# Minibinder variants against Immunity protein 53

The target is Immunity protein 53: MMESTINIEWFKNEFSSKLSGYELEYKFFNEGDFGSLNQIEFNSKKRGGNIDFWGLGWTGIFVWDYETEEQLLNVLLEPHQEKEKEQAFKKLEELL

The starting binder is: MKEFYLYRLKVAIENTEQMLKDINAKKDKSPLDKEIKKRGEELLADLQKSYELLKKNEGDYGIINYYLSKAKLYVMVWNHQ

Modelled complex:
């Protein structure tokens, strides 16, 4: 079965430049029931969030707004949901 | 920021507690149910400790985000079994 093309390497190479207005922090958590976790925290004065790339292929995206105190995006996508992952990152880009 | 993370932790704790309550009520637990219960109990303790530390202005937002991400995943997996 083909692995997801939307992963930590794709993010670093293709998406991260879209977060130029944010401070990014890359974190790694080794070994767990869902594999490792590559987590990117992004923050600005107005908005922040995190992007989770789990080793077994799950992808999470969470965005909040510090001014309104509202959750703007909160998704968790299964390994095979490639189109939904593309849509989620497109939505993330619209919120930046 | 602190208050938003405290809110997220509280919600994650409540969701994890509900998951564990539902697992404990199940008469015929599968091996998967038992594994989710074990990991859920460990996670609940981590979430509760993180909550108390953050109330004291201690703790690490990165670790908190990790636990919040795990809680979301375990609860989702349980709900879709």
């Amino acid at each position: 079965m083909m692995e997801s093309t939307i992963n930590i390497e794709w993010f670093k190479n293709e998406f991260s430049s879209k977060l130029s207005g944010y401070e990014l922090e890359y974190k790694f958590f080794n070994e767990g029931d869902f594999g490792s976790l590559n987590q990117i925290e992004f923050n600005s004065k107005k908005r922040g969030g995190n992007i989770d790339f789990w080793g077994l292929g799950w992808t999470g995206i969470f965005v909040w707004d510090y001014e309104t105190e509202e959750q703007l995006l909160n998704v968790l996508l299964e390994p095979h949901q490639e189109k939904e992952k593309e849509q989620a990152f497109k939505k993330l880009e619209e919120l930046l | 920021m602190k208050e938003f993370y405290l809110y997220r932790l509280k919600v994650a704790i409540e969701n994890t507690e509900q998951m564990l309550k539902d697992i404990n009520a199940k008469k015929d637990k599968s091996p998967l149910d038992k594994e989710i219960k074990k990991r859920g109990e460990e996670l609940l303790a981590d979430l509760q400790k993180s909550y108390e530390l953050l109330k004291k202005n201690e703790g690490d937002y990165g670790i908190i985000n990790y636990y919040l991400s795990k809680a979301k995943l375990y609860v989702m997996v349980w709900n879709h079994q």

All structures and effects on binding described here are computational predictions, not measurements.

Mutant 1. F4D with S69D is predicted to impair binding relative to the starting design, which remains the incumbent. Binder Phe4 rests against target Phe62 and Trp64, and binder Ser69 hydrogen-bonds to target Gln39 and Asp52. The mutant cannot be placed reliably on the target. A carboxylate probably suits neither the aromatic patch nor a site beside Asp52.

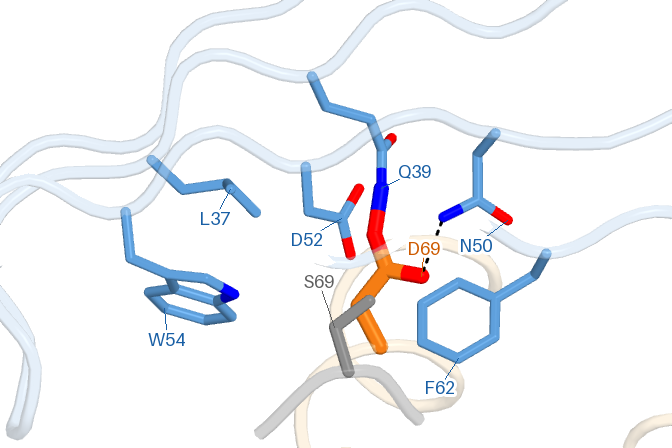
S69D near target Gln39, Asp52 and Trp54, with the old side chain in gray, the new one in orange and target residues in blue. Dashes in these pictures mark polar contacts in a single prediction; the text follows the consensus of the predictions, so the two can differ.

Mutant 2. R39K with N79Y leaves predicted binding about the same, and neither swap is kept. Lysine preserves the salt bridge from binder position 39 to target Asp33, suggesting that either positive side chain serves. Binder position 79 makes no consistent contact as asparagine or tyrosine.

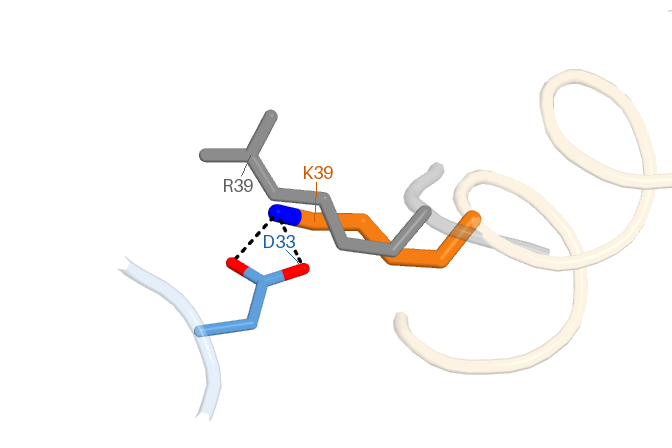
R39K beside target Asp33.

Mutant 3. Y66F with L73G underperforms in silico and is dropped. In the incumbent, binder Tyr66 lies against target Phe29 and Leu37, while binder Leu73 nestles among target Phe34, Trp54, Trp58 and Leu76. No dependable complex emerges for the mutant. Glycine, which removes a hydrophobic side chain and tends to loosen helices, is the likelier cause, though neither swap is tested alone.

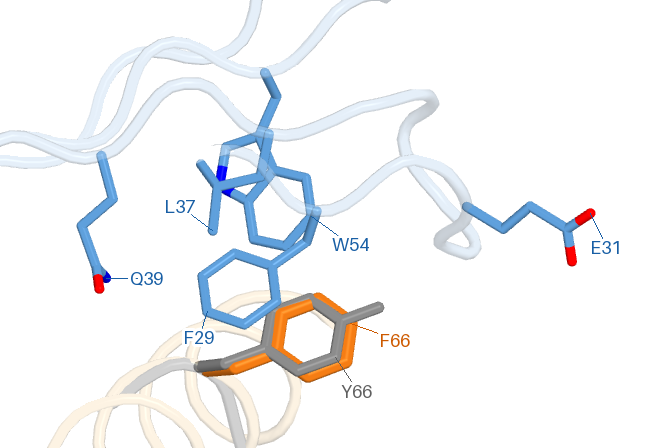
Y66F with target Phe29, Leu37 and Trp54.

Mutant 4. M1R with Y5H is predicted to improve binding and becomes the incumbent. At the binder's N-terminus, Arg1 keeps methionine's contact with target Tyr66 and adds a salt bridge to target Glu41. In helix 1, His5 retains packing against target Trp64 and also reaches target Tyr66. Either addition could contribute, as could accompanying shifts in the contacts of binder Arg8 and Lys72.

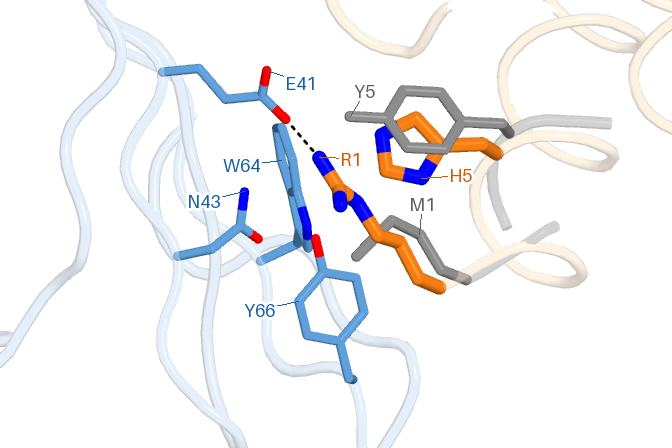
M1R and Y5H with target Glu41, Trp64 and Tyr66.

Mutant 5. E35R outperforms the incumbent in silico and is carried forward. Glu35, in binder helix 2, holds a negative charge close to target Asp33, whereas arginine forms a salt bridge with it. Turning repulsion into attraction plausibly explains the gain, despite a lost hydrogen bond from binder Tyr66 to the backbone of target Glu31.

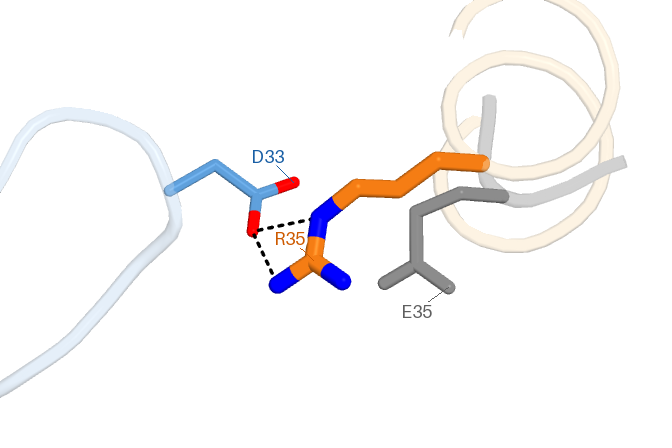
E35R beside target Asp33.

Mutant 6. R8P with L73A is predicted to impair binding severely and is discarded. Binder Arg8 lies against target Trp64 in the incumbent, and binder Leu73 occupies the hydrophobic patch around target Trp54. The mutant's placement is too uncertain to assign contacts. Proline may disrupt helix 1, and alanine is probably too short to replace leucine.

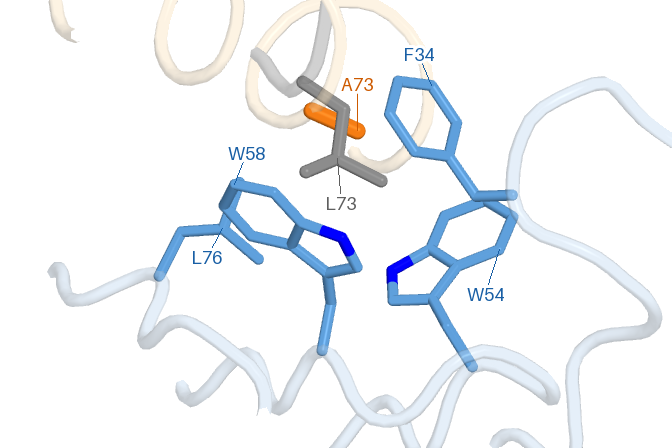
L73A among target Phe34, Trp54, Trp58 and Leu76.

Mutant 7. Q48K with L73P underperforms by a wide margin in silico, so the incumbent stands. Binder position 48 has no lasting target contact before or after. Binder Pro73 still touches target Phe34, Trp54 and Leu76 but loses Trp58. Reduced packing and strain in helix 3 probably outweigh a new hydrogen bond from binder Ser69 to target Asn50.

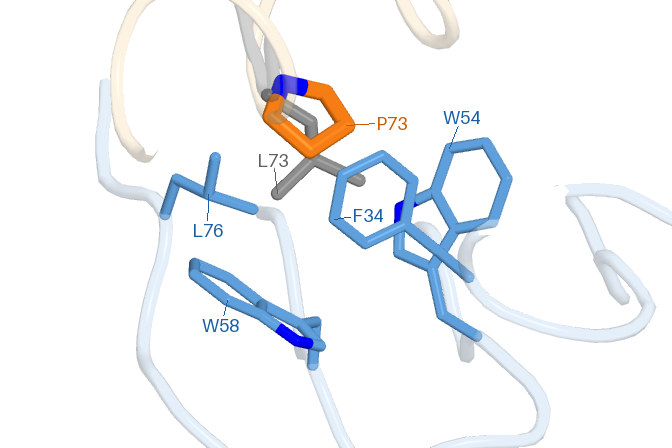
L73P among target Phe34, Trp54, Trp58 and Leu76.

Mutant 8. E3K makes little difference to predicted binding and is not adopted. Glu3 in binder helix 1 has no regular partner, while lysine leans on target Glu69 and forms a salt bridge with it. The contacts do not explain why this brings no benefit.

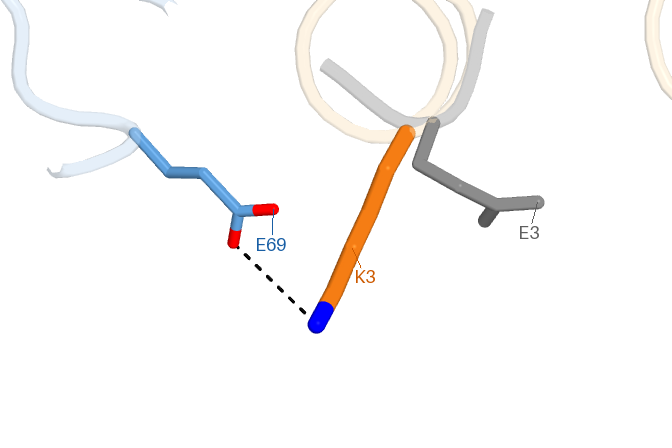
E3K beside target Glu69.

Mutant 9. R1Y with S69R is predicted to impair binding greatly and is dropped. Binder Tyr1 lies against target Phe62, Trp64 and Tyr66 but forfeits the Glu41 salt bridge. Binder Arg69 replaces serine's hydrogen bonds with a salt bridge to target Asp52, packing against Trp54 and Leu76, and hydrogen bonds to Asn74 and the backbone of Ile61 and Val75. These new contacts do not account for the decline; the lost Glu41 pairing or the cost of fitting a long side chain at position 69 might.

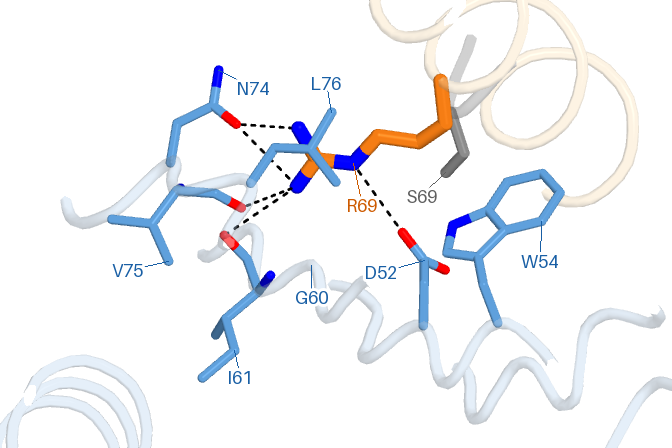
S69R with target Asp52, Trp54, Asn74 and Leu76.

Mutant 10. R1I with K72R strongly underperforms in silico, and neither swap is retained. Binder Ile1 touches target Tyr66 but cannot pair with Glu41. Binder Arg72 keeps lysine's hydrogen bond to target Asn74 while its packing moves from target Phe62 to Leu76. The missing salt bridge echoes mutant 9, although K72R may share the responsibility.

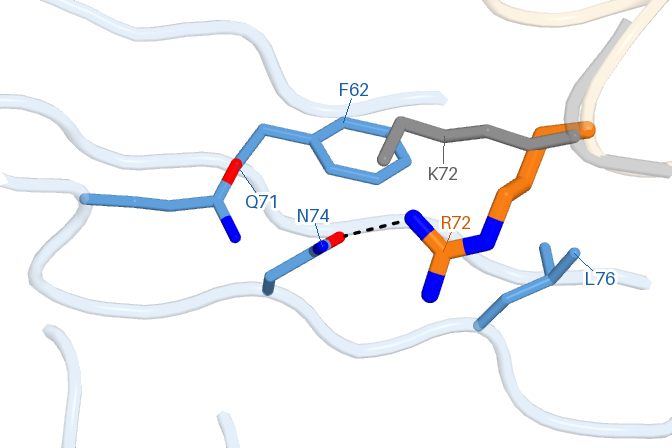
K72R with target Phe62, Asn74 and Leu76.

Mutant 11. M76L roughly matches the incumbent in silico, so methionine stays. Both side chains, at binder position 76 in helix 3, rest against target Trp58 and Leu76. Similar size and hydrophobicity seem to make them interchangeable here.

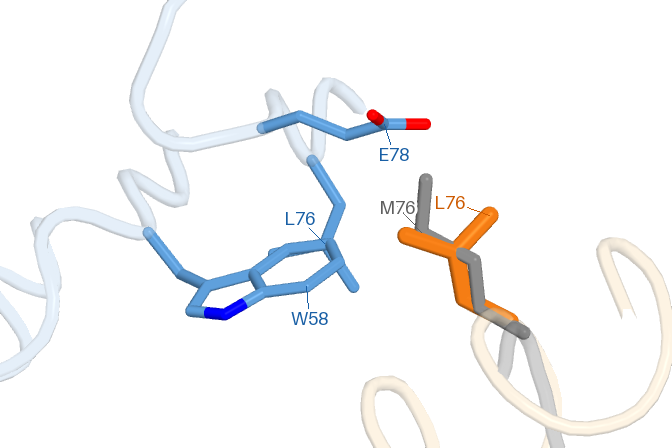
M76L with target Trp58, Leu76 and Glu78.

Mutant 12. H5S with N65K is predicted to impair binding and is set aside. Binder Ser5 gives up histidine's packing against target Trp64 and Tyr66, and binder Arg1 also loses contact with that tyrosine. Binder Lys65 forms a salt bridge with target Glu41, which asparagine only grazes. That pairing apparently cannot offset the lost aromatic packing.

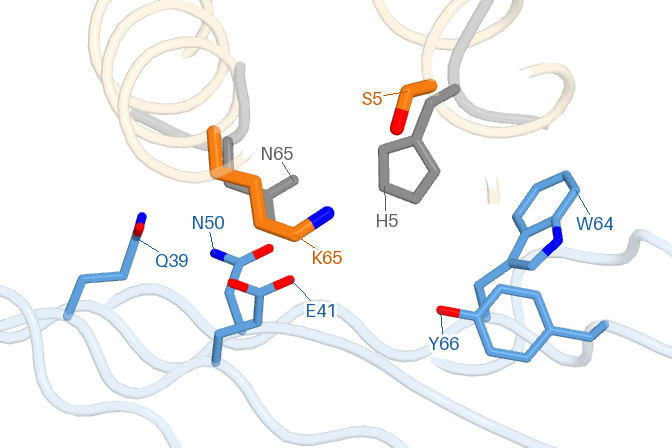
N65K and H5S with target Glu41, Trp64 and Tyr66.

Mutant 13. With R35Y and Y66R, the binder underperforms heavily in silico, leaving the incumbent in place. Binder Tyr35 touches and hydrogen-bonds to target Asp33 but offers no countercharge. Binder Arg66 still meets target Phe29 and Leu37 but loses Trp54, and binder Ser69 loses its hydrogen bond to target Gln39. Both the missing salt bridge and a charge on a hydrophobic surface could be costly.

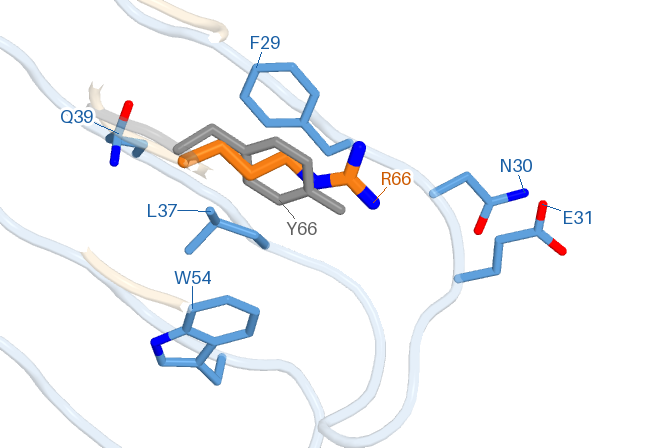
Y66R with target Phe29, Leu37 and Trp54.

Mutant 14. F4L with M76Y outperforms the incumbent in silico and replaces it. Where binder Phe4 touches target Trp64 and Glu69, leucine settles against target Phe62, Trp64 and Tyr66. Binder Tyr76 preserves the contacts with target Trp58 and Leu76 and extends to Glu78, adding packing and a hydrogen bond. Binder Lys72 also regains a hydrogen bond to the backbone of target Val75. Leucine's fit and tyrosine's polar tip may both help, but their effects are not separated.

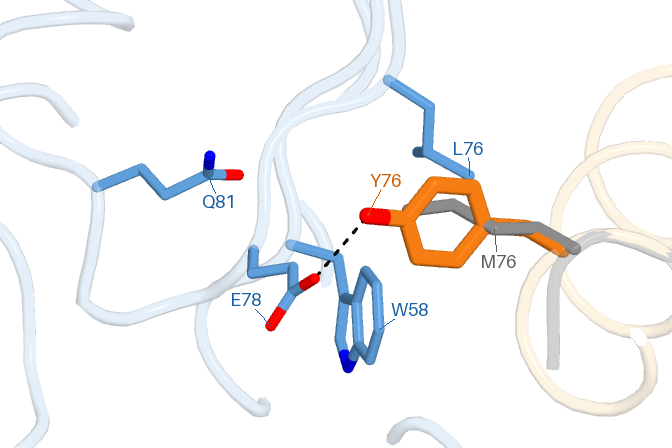
M76Y with target Trp58, Leu76 and Glu78.

Mutant 15. R8E with R39E is predicted to impair binding and is not kept. Binder Arg8 lies against target Phe62, whereas glutamate only brushes target Trp64 and Gln71. At binder position 39, the salt bridge to target Asp33 becomes a close approach of like charges. Binder Lys72 also loses its hydrogen bonds. Repulsion and poorer packing are both plausible causes.

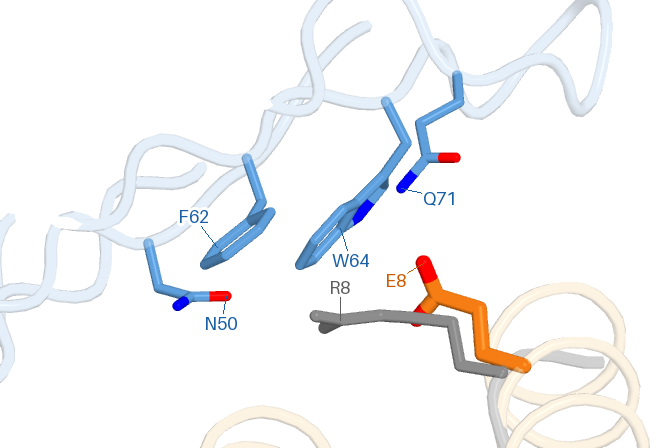
R8E with target Phe62, Trp64 and Gln71.

Mutant 16. S69A is about neutral in silico, and serine is retained. Alanine gives up the hydrogen bonds to target Gln39 and Asp52 and only skims that surface. Meanwhile, the backbone of binder Asn65 hydrogen-bonds to target Gln39, and binder Lys70 meets target Trp54. Either these contacts compensate or serine's hydroxyl contributes little.

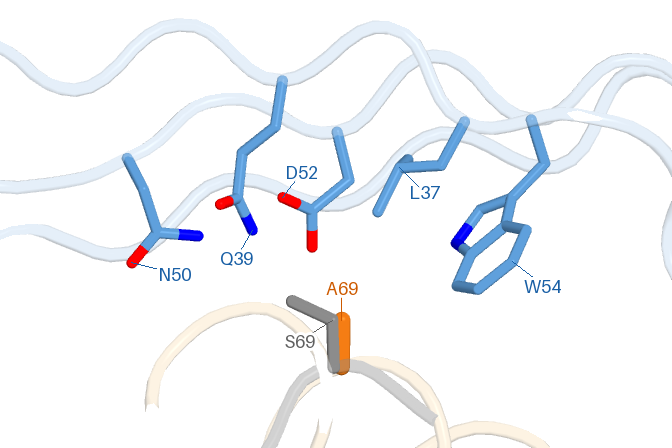
S69A with target Leu37, Gln39, Asp52 and Trp54.

The best design overall is mutant 14, which carries M1R, F4L, Y5H, E35R and M76Y and is predicted to bind far better than the start: RKELHLYRLKVAIENTEQMLKDINAKKDKSPLDKRIKKRGEELLADLQKSYELLKKNEGDYGIINYYLSKAKLYVYVWNHQ

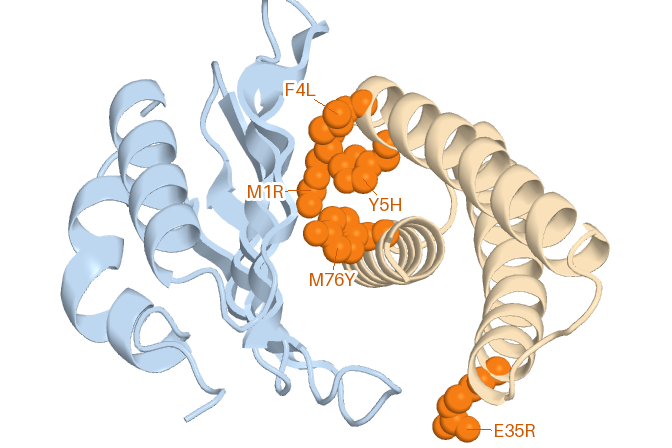
The final complex, with the target in pale blue, the binder in pale orange and side chains that differ from the start as orange spheres.

For this target, the predictions favor a helix that lays hydrophobic side chains across the strands and the neighboring Phe34 loop. Binder Leu73 sits among target Phe34, Trp54, Trp58 and Leu76, supported by binder Tyr66, Tyr74 and Val77. Binder position 76 accepts methionine or leucine, while tyrosine there also reaches target Glu78. Binder Asn65 and Lys72 supply hydrogen bonds, and at position 69 small size appears to matter more than hydrogen bonding.

Outside that helix, the predictions favor positive side chains at binder positions 35 and 39, facing target Asp33, and arginine at position 1, facing target Glu41. Binder positions 4, 5, 7 and 8 appear to suit side chains able to pack around target Phe62, Trp64 and Tyr66. E35R gives the clearest case for avoiding negative charge near target Asp33. The other features to avoid are inferred from paired swaps in the binder: shrinking Leu73 or His5, proline within the helices, acidic residues at positions 4 or 8, and charged residues at positions 66 or 69.